# Side-chain replacements at a nanobody–target interface

The target was an Activator of Hsp90 ATPase homologue 1/2-like C-terminal domain-containing protein from an unclassified Streptomyces.

Target sequence: MWRAWTEPDRLPHWFGPVLKGIPGPDVEYVLEGRGAHGDTIVCRVLSWEPSTRLRVTWRYTGETESELRLDLSPTEDGGTRLLLEHVGFGPEADPVDYAAGWHMYTDNLEAHLAGTPGVADSDARWMELMPVYAAASAD

Starting nanobody, numbered sequentially along the chain: QVQLVESGGGLVQSGDSLRLSCTASGRTFSDLFMGWYRQAPGKRRELVADISRSDLIYYADSVKGRFTISRDNTKDTVYLQMNSLKPEDTAVYYCNAREYEDFKSYWGKGTQVTVSS

All structures and binding effects described here were computational predictions, not measurements.

## CDR1 and CDR2 at the target's helical face

The first round introduced S52R into the binder's CDR2, and predicted affinity was compromised. The serine had rested against target D123 and M127, whereas the arginine variant could not be placed reliably. Although arginine can pair with aspartate, its length may have been hard to accommodate so close to the helix.

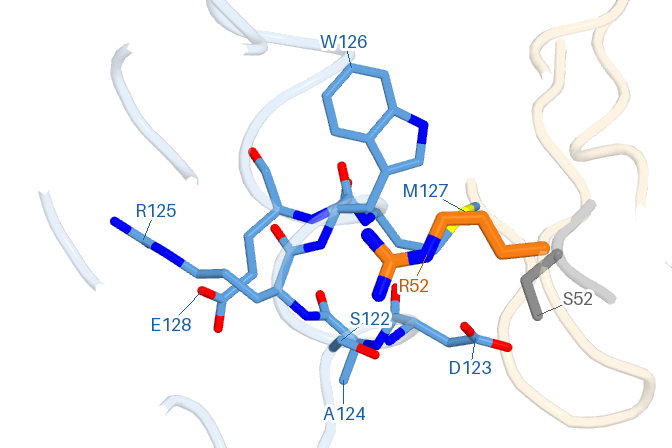
S52R laid onto the earlier design's pose near target D123 and M127, with the old side chain gray, the new one orange and target residues blue. Only one of the repeated predictions is pictured each time, with dashes for its possible hydrogen bonds; the discussion ignores those that don't recur across predictions.

Calculations indicated that F33L, in CDR1, was roughly neutral toward complex formation. Phenylalanine had touched target D123, W126 and M127, while the smaller leucine reached only M127. New contacts from binder Y100 to target D123 and binder E101 to target S122 may have compensated. The parent sequence, the best design so far, was retained.

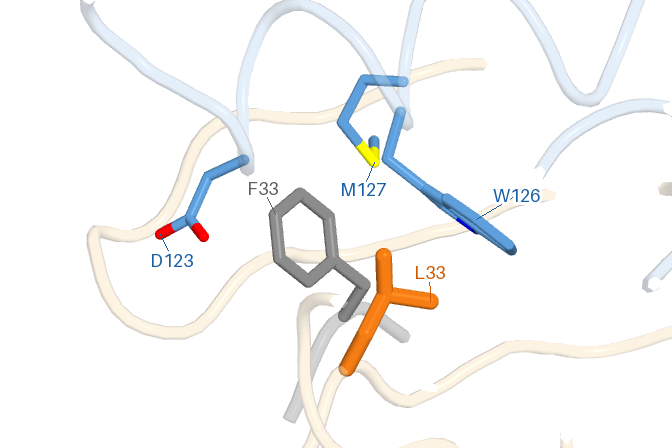
F33L beside target D123, W126 and M127.

## CDR3 and its surroundings

With S105K, the interface was predicted to bind far worse. This CDR3 serine had hydrogen-bonded to target D97 through both backbone and side chain, and no dependable arrangement emerged for lysine. A short hydroxyl-bearing side chain apparently suited the site better than a long one of complementary charge.

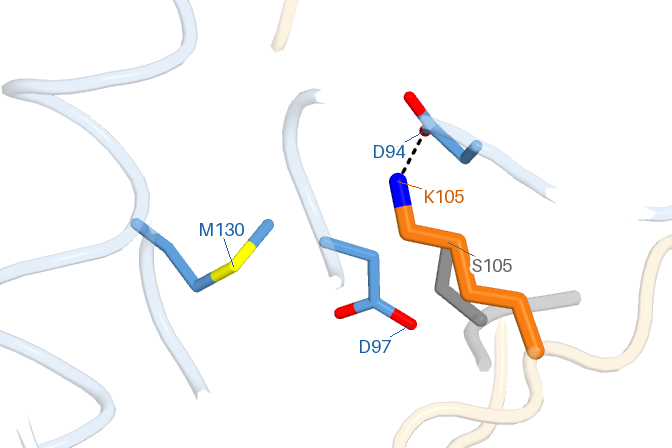
S105K with target D94, D97 and M130.

The R98K/F103H variant was expected to bind much more weakly than the parent sequence, and its position on the target was uncertain. Binder R98 had formed a salt bridge with target D97. Binder F103 had occupied a largely aromatic pocket lined by target F15, W58, Y60, Y98, G101, W102 and Y105. Polar histidine would plausibly suit that pocket poorly, although the two replacements were not tested separately.

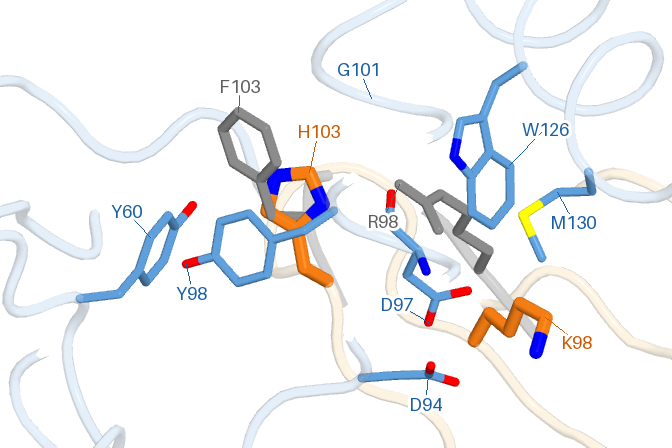
R98K/F103H near target Y60, D97, Y98 and W126.

Modelled binding by F103L/K104F also trailed far behind that of the parent sequence, again without a trustworthy geometry. Leucine preserved hydrophobicity at the pocket but gave up the ring. Phenylalanine displaced a lysine that had lain against target Y60 and E63 and hydrogen-bonded to the backbone of target T61. Either change could have been responsible.

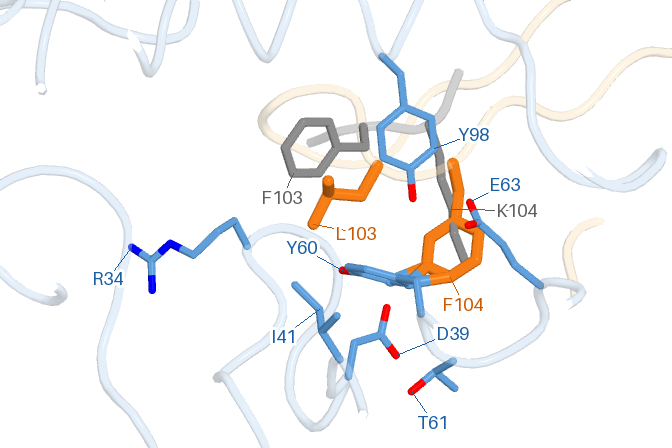
F103L/K104F near target Y60, T61, E63 and Y98.

I read the prediction for R98H/D102S as a gain for binding, and this variant became the parent sequence. Histidine only grazed target D97, giving up the arginine's salt bridge, and serine lost the aspartate's hydrogen bond to target Y60. Elsewhere, binder K104 formed a salt bridge with target E63, and binder D50 reached target M130. These adjustments may have outweighed the losses, but neither replacement could be credited alone.

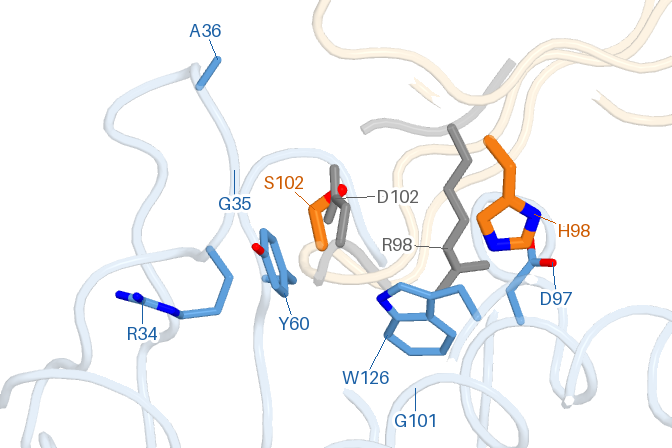
R98H/D102S near target R34, Y60, D97 and W126.

## The D123–M127 patch and the E63 loop

In the next round, F33Y severely compromised predicted affinity. Tyrosine gained a hydrogen bond to target D123 and still touched W126, but lost the phenylalanine's contact with M127. Binder Y58 also parted from target P131. Since leucine had kept the M127 contact and been tolerated, nonpolar packing there seemed more valuable than the added hydrogen bond.

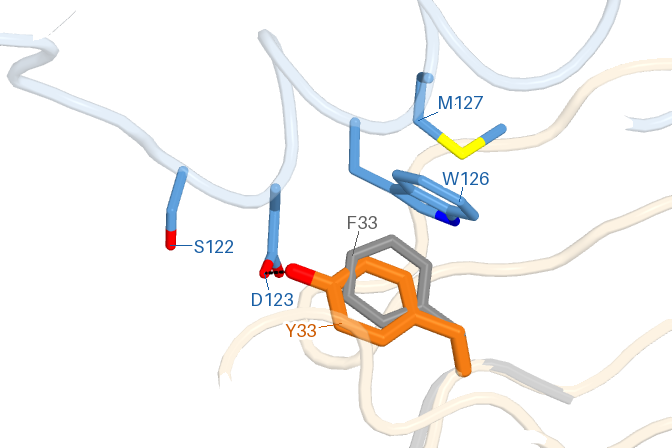
F33Y beside target D123, W126 and M127.

According to the calculations, S52G/I57V in CDR2 disfavored complex formation. Glycine lost the serine's contact with target D123 and scarcely reached M127, while binder position 57 remained peripheral with either residue. Binder S54 also lost its hydrogen bonds to target D123. Removing the serine may have loosened the loop, though a contribution from the valine could not be excluded.

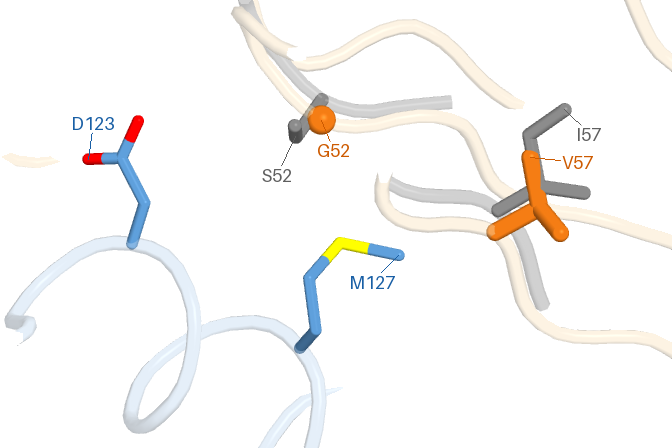
S52G/I57V with target D123 and M127.

For the K104L variant, the modelled interface bound far worse and could not be defined with confidence. The binder's lysine had laid its chain against target Y60 and paired its charge with E63. Leucine could offer only nonpolar contact. Together with the earlier variant carrying phenylalanine here, this suggested that the site favored a flexible, positively charged side chain.

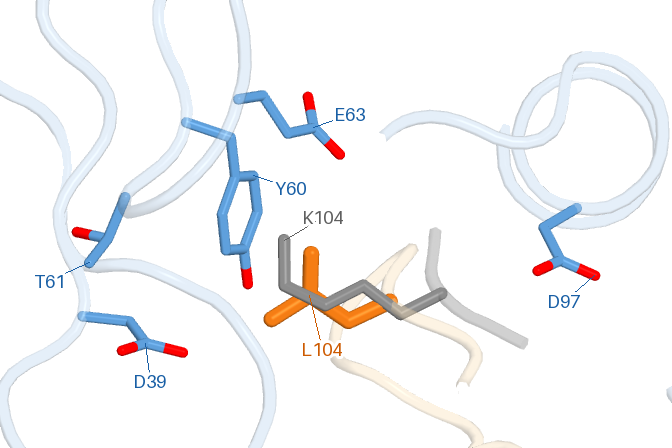
K104L near target Y60, T61 and E63.

Much weaker binding than that of the parent sequence was expected for F33Y/I57T. Tyrosine again hydrogen-bonded to target D123 and lost M127, and binder D50 no longer reached target M130. Threonine, like isoleucine, merely brushed target M127. Because F33Y alone had produced a large predicted loss, it was probably sufficient to explain this one.

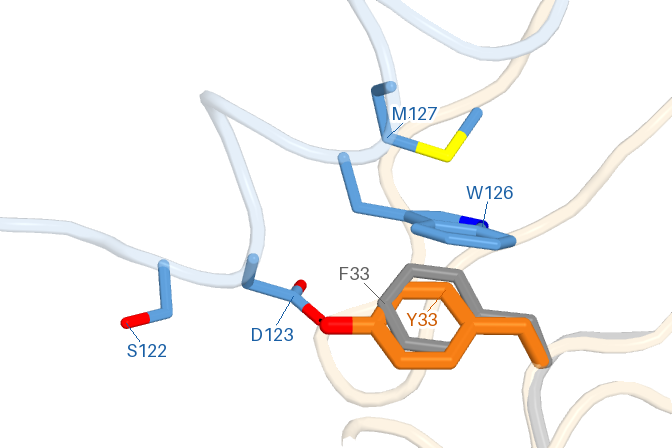
F33Y with target S122, D123, W126 and M127.

## Along the helix from M127 to A134

Predicted binding by D50W, in CDR2, fell below that of the parent sequence. Aspartate had contacted target M130, whereas tryptophan lay against M127. Some framework contacts appeared, but binder K104 lost its salt bridge to target E63, and binder S54 its backbone hydrogen bond to target D123. Tryptophan often pairs well with methionine, yet its bulk here may have shifted the whole binder.

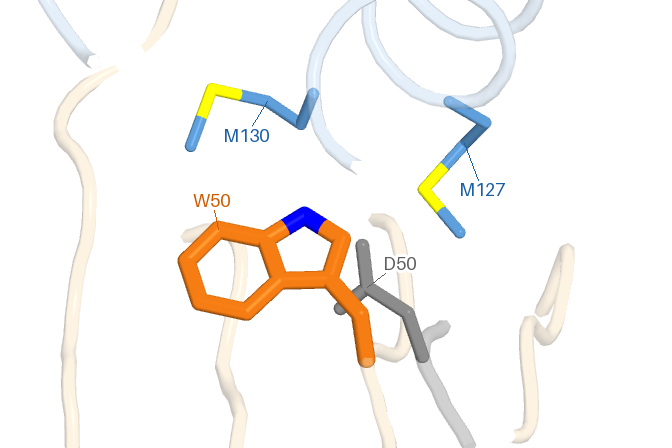
D50W beside target M127 and M130.

I took the computed result for Y58A/Y100M as a loss for binding. In CDR2, alanine gave up the tyrosine's contacts with target M130 and P131. In CDR3, methionine kept the contact with target W126 and added M104 and S122. Binder D50 and S52 also lost packing against the helix. Removal of the ring over target P131 was a plausible cause, but it was not isolated.

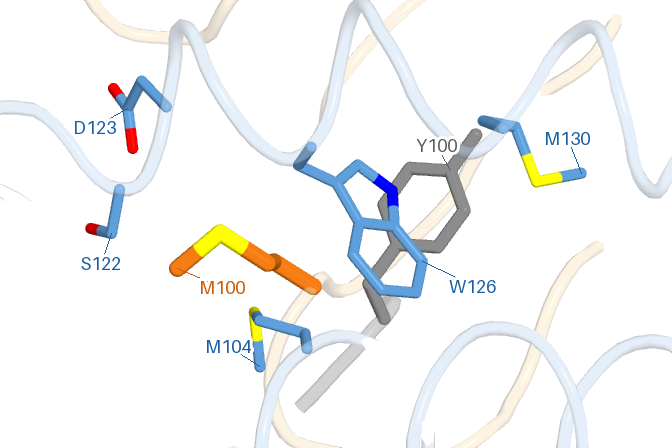
Y100M among target M104, S122, W126 and M130.

## Around D123, W126 and Y105

Predicted affinity improved with R53K in CDR2, which was carried into the parent sequence. Arginine had formed a salt bridge with target D123. Lysine stayed against that residue but hydrogen-bonded to it through the backbone instead, and binder S52 gained a hydrogen bond to it as well. The slimmer side chain perhaps let the loop settle more closely around the carboxylate.

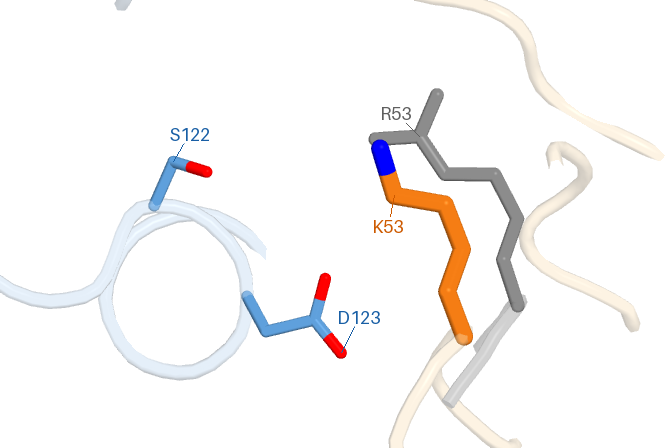
R53K beside target S122 and D123.

The calculations indicated that F33Y/Y100M strongly disfavored complex formation. Methionine touched target M104 and W126, just as binder Y100 had in the parent sequence. Tyrosine at binder position 33 once more traded target M127 for a hydrogen bond to D123, and binder K53 lost its backbone bond to that aspartate. The recurring pattern implicated F33Y and left the methionine's own effect unresolved.

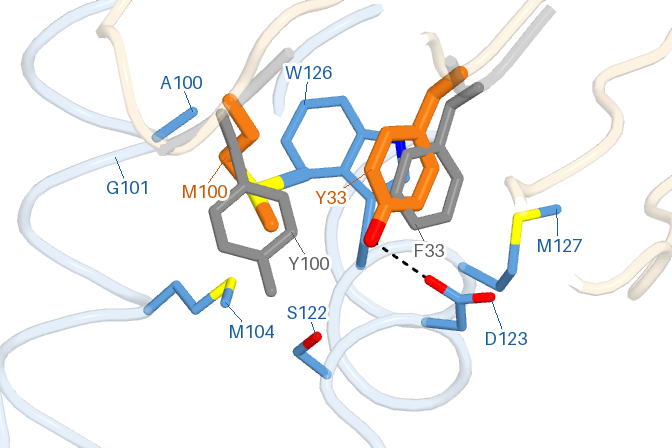
F33Y/Y100M near target M104, D123, W126 and M127.

With E101R/S102L in CDR3, the interface was predicted to bind far worse, and no reliable placement was obtained. Binder E101 had touched target R34 and hydrogen-bonded through its backbone to target Y105, while binder S102 had made only glancing contacts. Arginine might have been repelled by target R34, or leucine might have crowded the neighboring loop; the round could not distinguish these explanations.

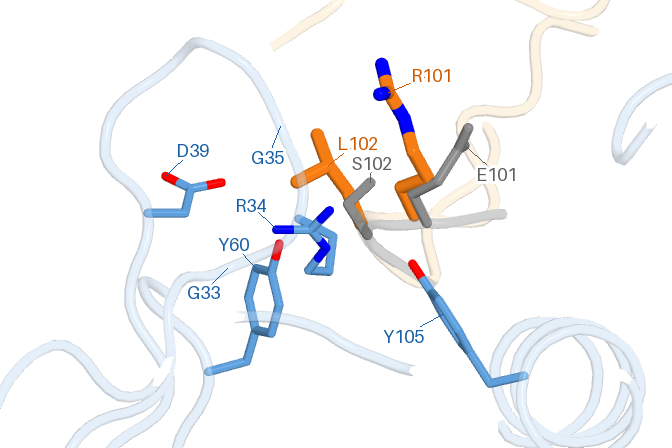
E101R/S102L near target R34, G35, Y60 and Y105.

The Y100W variant was expected to bind more strongly than the parent sequence and was adopted. Tryptophan kept the tyrosine's contacts with target M104 and W126 and extended to Y105. Its larger ring system probably covered more of this hydrophobic surface between the helices.

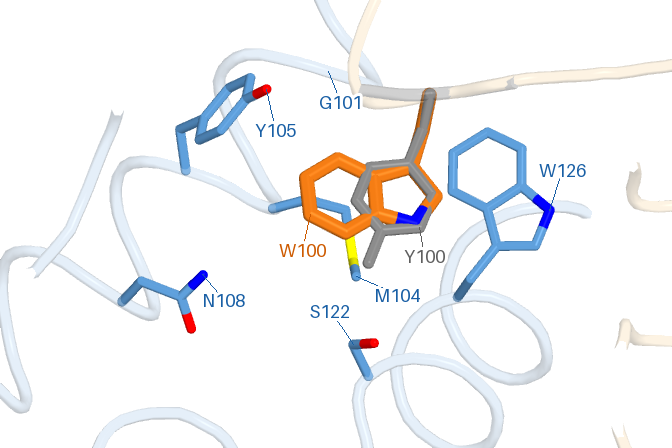
Y100W among target M104, Y105 and W126.

## What the predictions favored

The best design overall combined R53K/R98H/Y100W/D102S. It was predicted to bind far better than the starting nanobody, with a confidently modelled interface.

Final sequence: QVQLVESGGGLVQSGDSLRLSCTASGRTFSDLFMGWYRQAPGKRRELVADISKSDLIYYADSVKGRFTISRDNTKDTVYLQMNSLKPEDTAVYYCNAHEWESFKSYWGKGTQVTVSS

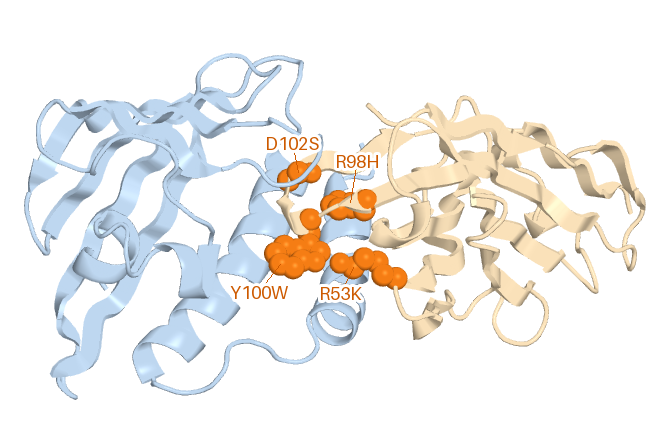
The final complex, with the target pale blue, the binder pale orange and side chains that differ from the start shown as orange spheres.

In CDR3, the predictions favored tryptophan at binder position 100, against target M104, Y105 and W126, and retention of binder F103 in the aromatic pocket, although F103 was only replaced in combination. Beside that pocket, they favored lysine at binder position 104 for target E63 and serine at 105 for target D97. Histidine at binder position 98 and serine at 102 were favored as a pair.

Along the target helix, the preferred arrangement was a nonpolar residue at binder position 33 touching target M127, with binder S52, K53 and S54 hydrogen-bonding to target D123. Binder D50, L47 and Y58 extended the contact toward target M130 and P131.

The predictions argued against tyrosine at binder position 33, bulky residues at 50 and 52, a hydrophobic residue at 104 and lysine at 105, with less certain warnings against shortening Y58 or reversing the charge of E101. Opposite charge alone was a poor guide: the favored side chains seemed to be those that fitted the nonpolar surfaces while preserving the neighboring hydrogen bonds.